# Tuning a minibinder against rice RRP46

The target is the exosome complex exonuclease RRP46 homolog from rice (Oryza sativa subsp. japonica).

Target sequence: MEESRADGRNPNQLRPFSCTRNPLDRAHGSARWAQGDTIVLAAVYGPKPGTRKGENPEKASIEVVWKPMTGQIGKQEKEYEMTLKRTLQSICLLTVHPNTTTSVILQVVGNDGSLLPCAINACCAALVFAGIPLKHLAVAIGCGVLEDGEVILDTNKAEEQQLKSFAHLVFPNSRKSASSKEPNQKEEDSERGLITSITHGVMSEEDYFSCIERGLAASSRISDFMRTTLQKQAPGDV

Starting binder: MPPKIKGTLTIFTKPGIKIKWYHVYIFVGTMSEEEVRKFIRRMLKYLNLELKEEDIGWEVDEREVN

Computed backbone of the complex, before any changes:
Amino acid sequence: MEESRADGRNPNQLRPFSCTRNPLDRAHGSARWAQGDTIVLAAVYGPKPGTRKGENPEKASIEVVWKPMTGQIGKQEKEYEMTLKRTLQSICLLTVHPNTTTSVILQVVGNDGSLLPCAINACCAALVFAGIPLKHLAVAIGCGVLEDGEVILDTNKAEEQQLKSFAHLVFPNSRKSASSKEPNQKEEDSERGLITSITHGVMSEEDYFSCIERGLAASSRISDFMRTTLQKQAPGDV
Amino acid sequence: MPPKIKGTLTIFTKPGIKIKWYHVYIFVGTMSEEEVRKFIRRMLKYLNLELKEEDIGWEVDEREVN
Repeated sequence: MEESRADGRNPNQLRPFSCTRNPLDRAHGSARWAQGDTIVLAAVYGPKPGTRKGENPEKASIEVVWKPMTGQIGKQEKEYEMTLKRTLQSICLLTVHPNTTTSVILQVVGNDGSLLPCAINACCAALVFAGIPLKHLAVAIGCGVLEDGEVILDTNKAEEQQLKSFAHLVFPNSRKSASSKEPNQKEEDSERGLITSITHGVMSEEDYFSCIERGLAASSRISDFMRTTLQKQAPGDV
Repeated sequence: MPPKIKGTLTIFTKPGIKIKWYHVYIFVGTMSEEEVRKFIRRMLKYLNLELKEEDIGWEVDEREVN
């Protein structure tokens, strides 16, 4: 491993993020989310009356379909699909529209590393654009571990292929960060949320917790981008 | 000479528990039940979660790798 990252980033530096609102006319909400050259198109359809999945009269169903860039879905992408579904189920307010199904279709457009984080961020934005009730937002980031134990953020594909281990982490975009300025301190002091994590490669316990700490610290920057993106409406009259 | 063992620890909150999370952690060798419980306790403490160890399900899958 060279002294610095091949693309010139320092360890804490994220790639440029971008999001296009509702690029798909047929979807109830959609987002094209990019982190450098990792690009995902997320489309949300629903909520629709449950044609088959009315089995749970108390809750909505969330269905996720992962479409790889080319070919058939691989084993790792099947794991990403399941993980994405679990993560989206954890952030959606499923009791609002019982006996309905909301479908989330995710198309990989480009994969230059941190694919699952990009997918989660894209789907979260798309759910908001579709008006799906959420308990809270979520943001995700990839973390790699260098040979010397230093953590680097938002790993690209070359780094993921070269590093011994890396992790994809999902944090709640909750009021905890915002409430740090509020007199009510208990939310800030009581929890450090982490909704989902997946490691790749063999990762020591110490490295795993280092990734969590570094990812959590960086998650506020991703949360800020997400909030700004979601608050923007079509440029217009106001 | 001996084959490498790659372990996967999957951790999740049990049904009915309000706080939902899901973690997959890959390690070398095996983890005994006691080692898994120590790891889970460390996670709960580090994240400062109001979850009890009894609220947490887990599975270990171990397989030989090349």

However plausible they look, the structures and binding effects here are computed, not measured.

## Trial 1: Arg42 to Met

Q: The binder's helical Arg42 forms salt bridges with target Glu205 and Glu206 and touches Phe209. Does Met strengthen or weaken the complex?

A: Neither, by prediction, so the starting design remains the current lead. Met keeps only the Phe209 contact, suggesting the salt bridges add little.

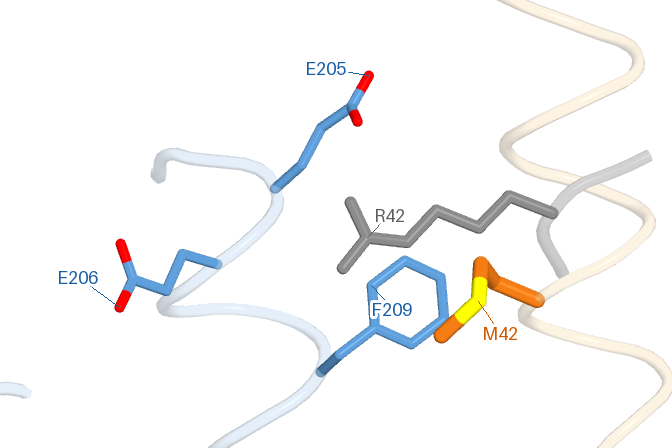
Arg42 to Met, old side chain gray and new orange, with target Glu205, Glu206 and Phe209 in blue. In every panel, a dashed line is a polar contact in that particular model; the text goes by what most predictions agree on, which may be fewer bonds.

## Trial 2: Val28 to Glu and Leu49 to Pro

Q: Binder strand residue Val28 touches target Val202, and binder loop residue Leu49 touches target Glu191. Is the Glu28, Pro49 variant a stronger binder?

A: Yes, it is predicted to be far stronger and becomes the current lead. Glu28 still meets Val202, while Pro49 rests on target Asp189. Proline may stiffen the loop, but either change could be responsible.

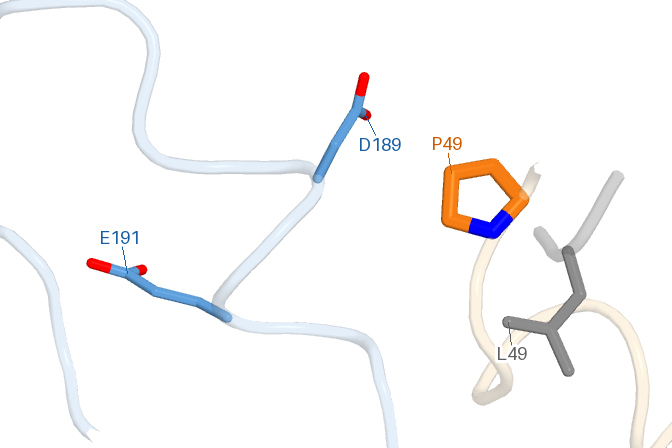
Leu49 to Pro, with target Asp189 and Glu191.

## Trial 3: Val24 to Leu

Q: Binder Val24 pairs its backbone with target strand residues Ser197 and Thr199 and touches Ile198. What happens to binding with Leu?

A: It is predicted to stay put, and Val remains. Leu makes the same contacts, so backbone pairing probably matters more than side-chain size.

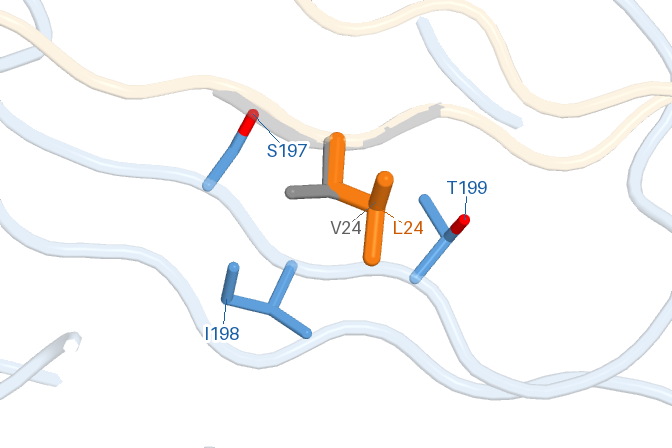
Val24 to Leu, with target Ser197, Ile198 and Thr199.

## Trial 4: Tyr22 to Glu

Q: Binder strand residue Tyr22 lies against target Met82, Arg86 and Ile198, with backbone bonds to Ile195 and Ser197. Does binding rise with Glu?

A: No, predicted binding probably falls, so Tyr stays. Glu gains a salt bridge to Arg86 but loses Met82 and the Ile195 bond. A charge pair may not make up for the ring's packing.

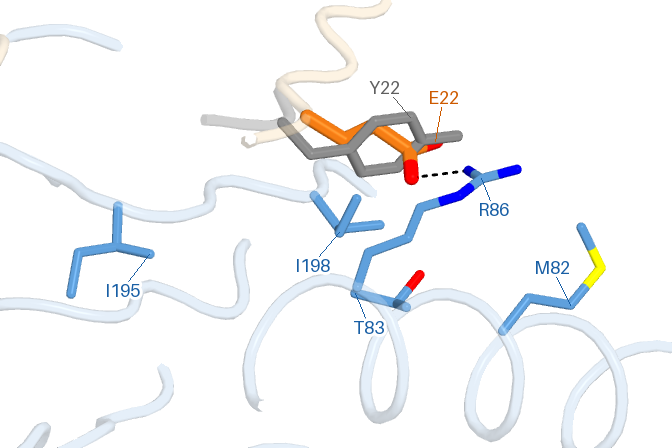
Tyr22 to Glu, with target Met82, Arg86, Ile195 and Ile198.

## Trial 5: His23 to Ala and Met43 to Leu

Q: Binder strand residue His23 touches target Leu194 and Thr196 and hydrogen-bonds to Ser197. The binder's helical Met43 meets target Tyr208 and Phe209. Do Ala23 and Leu43 leave binding unchanged?

A: Yes, roughly, in the prediction, and the pair is not kept. Ala only grazes Ser197 and Tyr208, while Leu holds Phe209. One change could be masking the other.

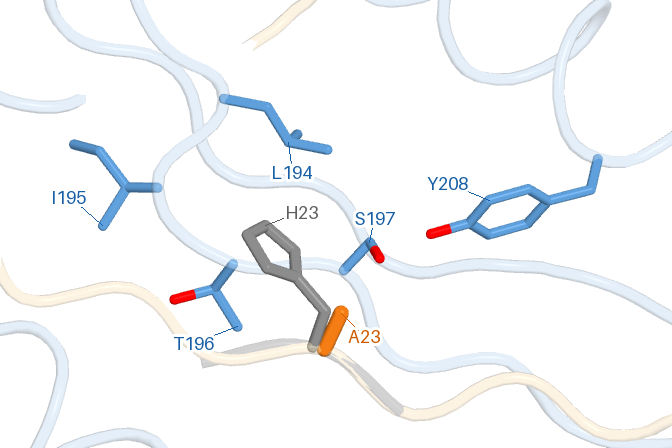
His23 to Ala, with target Leu194, Thr196, Ser197 and Tyr208.

## Trial 6: Tyr25 to Leu

Q: Binder strand residue Tyr25 hydrogen-bonds to the target backbone at Met203 and Glu205 and touches Met203, Ser204 and Tyr208. Does Leu favour or disfavour complex formation?

A: It is predicted to disfavour it, so Tyr stays. Leu contacts target Thr199, Met203 and Tyr208 but cannot make those hydrogen bonds, which likely explains the drop.

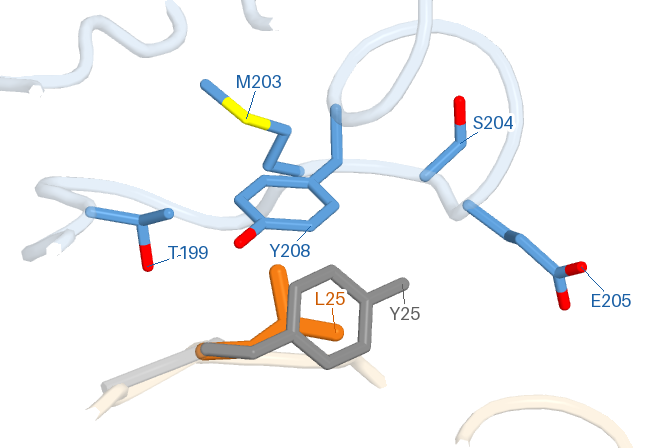
Tyr25 to Leu, with target Thr199, Met203, Glu205 and Tyr208.

## Trial 7: Met43 to Leu

Q: Binder Met43 sits against target Tyr208 and Phe209. Does Leu alone strengthen or weaken the complex?

A: It slightly strengthens the modelled complex and joins the current lead. Leu touches the same two rings, perhaps giving up less flexibility to do so.

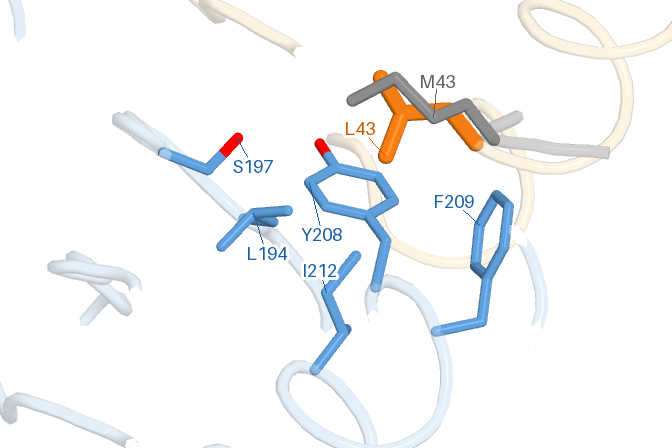
Met43 to Leu, with target Tyr208, Phe209 and Ile212.

## Trial 8: Val24 to Glu and Tyr25 to Arg

Q: Binder Val24 pairs with target Ser197 and Thr199, and binder Tyr25 bonds to target Met203 and Glu205. Is the Glu24, Arg25 variant a stronger binder?

A: No, it is predicted to be weaker and is dropped. Glu keeps only the Ser197 pairing, and Arg bonds to the backbone of Met203 but not Glu205. Either change might loosen the strand.

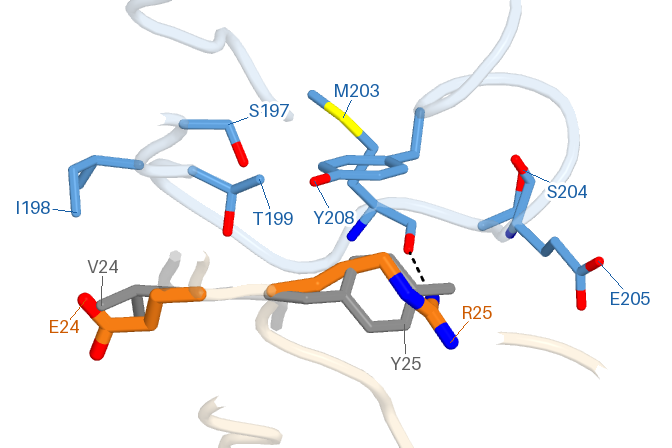
Val24 to Glu and Tyr25 to Arg, with target Ser197, Thr199, Met203 and Glu205.

## Trial 9: Val24 to Glu

Q: Binder Val24 runs alongside target Ser197, Ile198 and Thr199. What happens to binding with Glu alone?

A: Computed binding holds level, and Val remains. Glu preserves all those contacts, which points to Arg25, or the combination, as the problem in trial 8.

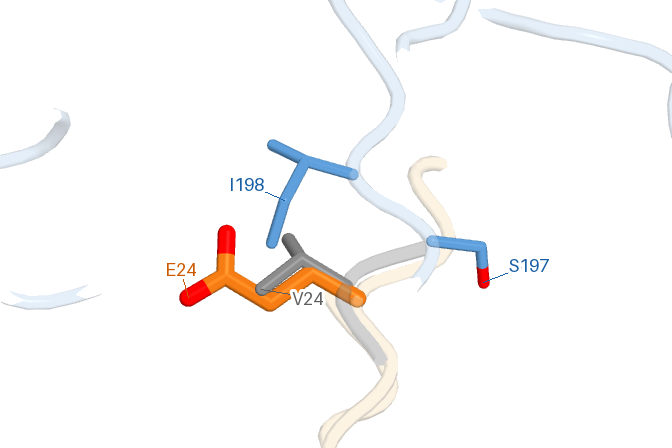
Val24 to Glu, with target Ser197 and Ile198.

## Trial 10: Ile26 to Trp

Q: Binder strand residue Ile26 touches target His200, Gly201 and Val202, and its backbone bonds to Thr199 and Met203. Does binding rise with Trp?

A: No, predicted binding stays flat, and Ile is retained. Trp keeps the backbone bonds and shifts its packing to Thr199, adding a hydrogen bond there, apparently an even trade.

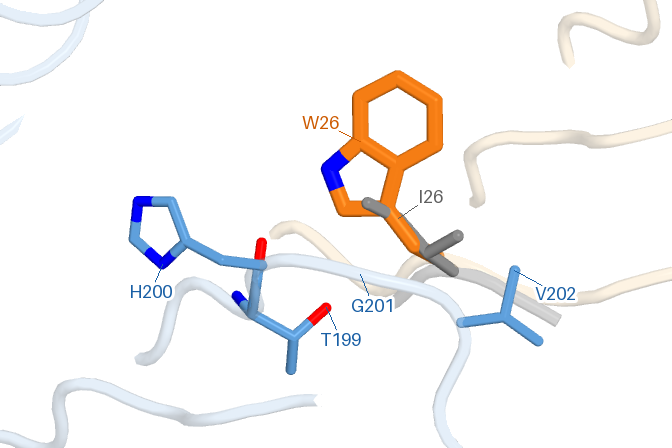
Ile26 to Trp, with target Thr199, His200, Gly201 and Val202.

## Trial 11: His23 to Asp

Q: Binder His23 rests on target Leu194 and Thr196 and bonds to Ser197. Does Asp leave binding unchanged?

A: No, predicted binding goes down, so His stays. Asp hydrogen-bonds to target Ser197 and Tyr208 but loses Leu194 and Thr196. Since Ala is tolerated alongside Leu43, the cost may lie mainly in burying a charge.

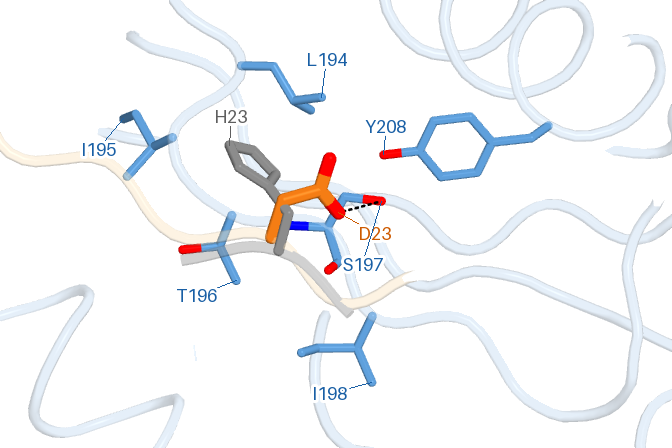
His23 to Asp, with target Leu194, Thr196, Ser197 and Tyr208.

## Trial 12: Phe39 to Tyr

Q: The binder's helical Phe39 nestles against target Glu205, Tyr208 and Phe209. Is complex formation favoured or disfavoured by Tyr?

A: Strongly disfavoured in the prediction, so Phe stays. Tyr loses Tyr208, and binder Tyr22 loses contacts with target Arg86 and Ile195. The added hydroxyl may fit poorly enough to disturb the wider interface.

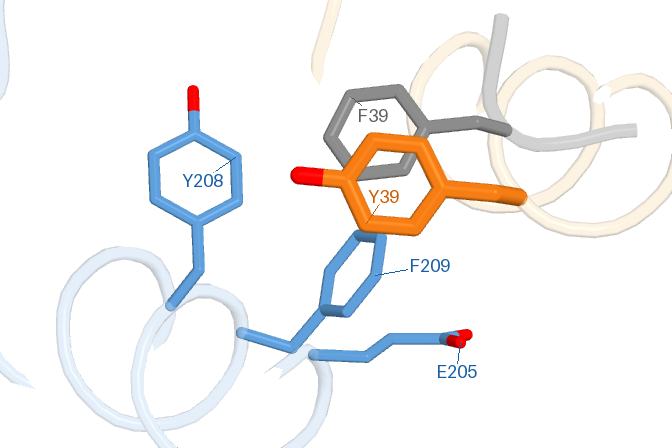
Phe39 to Tyr, with target Glu205, Tyr208 and Phe209.

## Trial 13: Phe27 to Leu and Lys45 to Glu

Q: Binder strand residue Phe27 brushes target Val202 and Met203, while the binder's helical Lys45 has no lasting target partner. Do Leu27 and Glu45 strengthen or weaken the complex?

A: They weaken the modelled complex and are dropped. Leu grazes Val202, Glu finds no partner, and binder Tyr22 loses its backbone pairing. The changed residues' own contacts don't explain why.

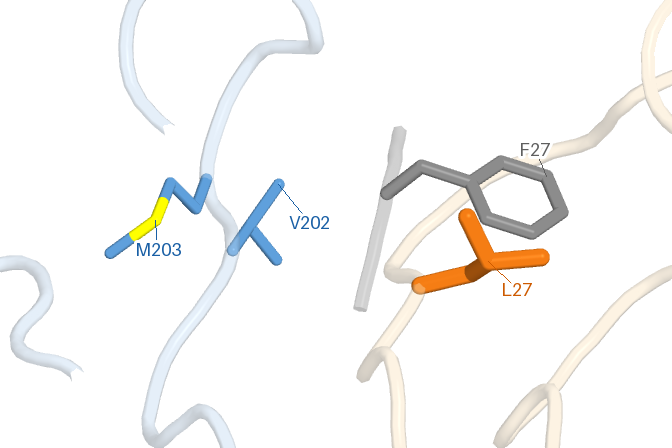
Phe27 to Leu, with target Val202 and Met203.

## Trial 14: Trp21 to Phe

Q: Binder loop residue Trp21 leans on target Ile195. Is the Phe variant a stronger binder?

A: Yes, it is predicted to be stronger and becomes the current lead. Phe keeps Ile195, and binder His23 gains packing against target Ser197. The smaller ring may let the adjoining strand settle.

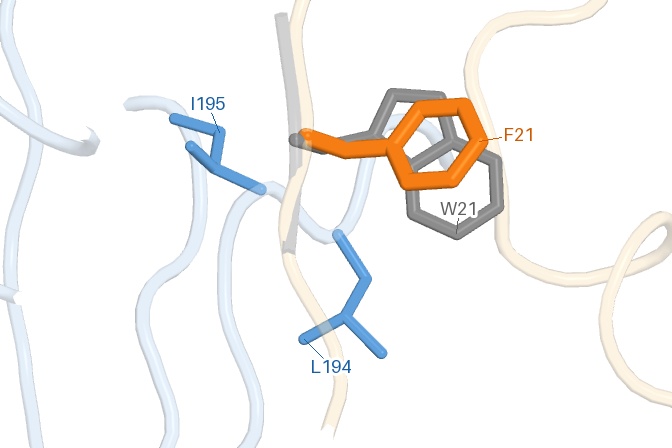
Trp21 to Phe, with target Leu194 and Ile195.

## Trial 15: Phe27 to Tyr

Q: Binder Phe27 only skims target Val202 and Met203. What happens to binding with Tyr?

A: It is expected to stay put, and Phe remains. Tyr makes the same faint contacts, so its hydroxyl probably has little to engage.

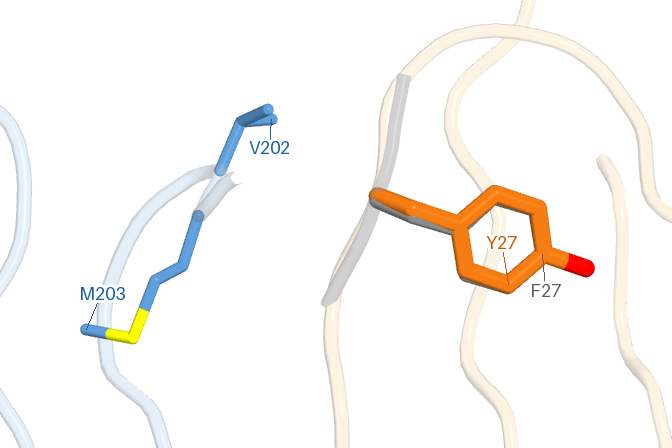
Phe27 to Tyr, with target Val202 and Met203.

## Trial 16: Lys45 to Tyr and Tyr46 to Val

Q: Binder Lys45 now bonds through its backbone to target Arg192. Its helix neighbour Tyr46 covers target Phe209, Ile212 and Glu213, with a hydrogen bond to Glu213 and backbone bonds to Gly193 and Leu194. Does binding rise with Tyr45 and Val46?

A: No, predicted binding falls sharply, and neither change is kept. The binder shifts position, Tyr45 has no stable contact, and Val46 retains only Phe209. Losing the Tyr46 ring is a plausible cause, though neither change is tested alone.

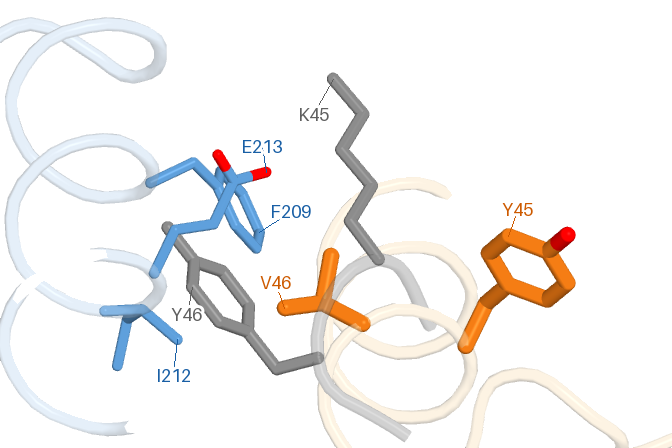
Lys45 to Tyr and Tyr46 to Val, with the old binder overlaid on the new pose beside target Phe209, Ile212 and Glu213.

## What this target wants

The best design carries Trp21 to Phe, Val28 to Glu, Met43 to Leu and Leu49 to Pro. It is predicted to bind far better than the start, through a confidently modelled interface.

Final binder: MPPKIKGTLTIFTKPGIKIKFYHVYIFEGTMSEEEVRKFIRRLLKYLNPELKEEDIGWEVDEREVN

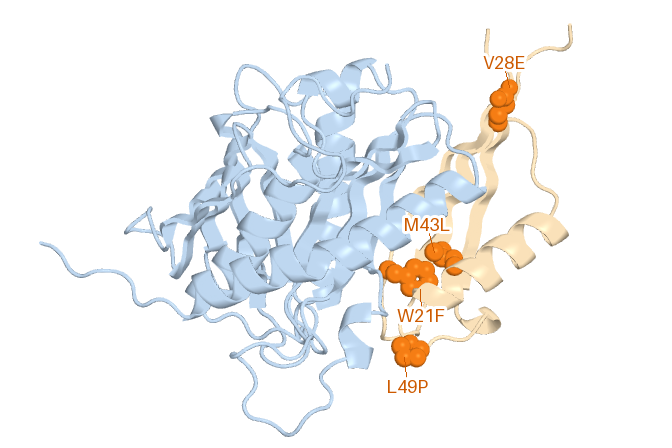
The final complex, target pale blue and binder pale orange, with changed side chains as orange spheres.

The predictions favour a binder strand, residues 22 to 26, whose backbone pairs with the target between Ile195 and Met203. Binder positions 24 and 26 tolerate the replacements tried. The others prefer rings that combine packing with polar groups: His23, Tyr25 and probably Tyr22.

On the binder's helix, they favour nonpolar Phe39 and, slightly, Leu43 against the target's Tyr208 and Phe209 patch, with Tyr46 reaching target Ile212 and Glu213. Elsewhere in the binder, they prefer Phe over Trp at 21, and Glu28 together with Pro49, while Arg42's salt bridges look dispensable.

Binder changes to avoid, by these predictions, are acids at 23 and probably 22, Leu at 25, and the pairs Glu24 with Arg25 and Leu27 with Glu45. The costliest are a hydroxyl on Phe39 and the pairing of Tyr45 with Val46.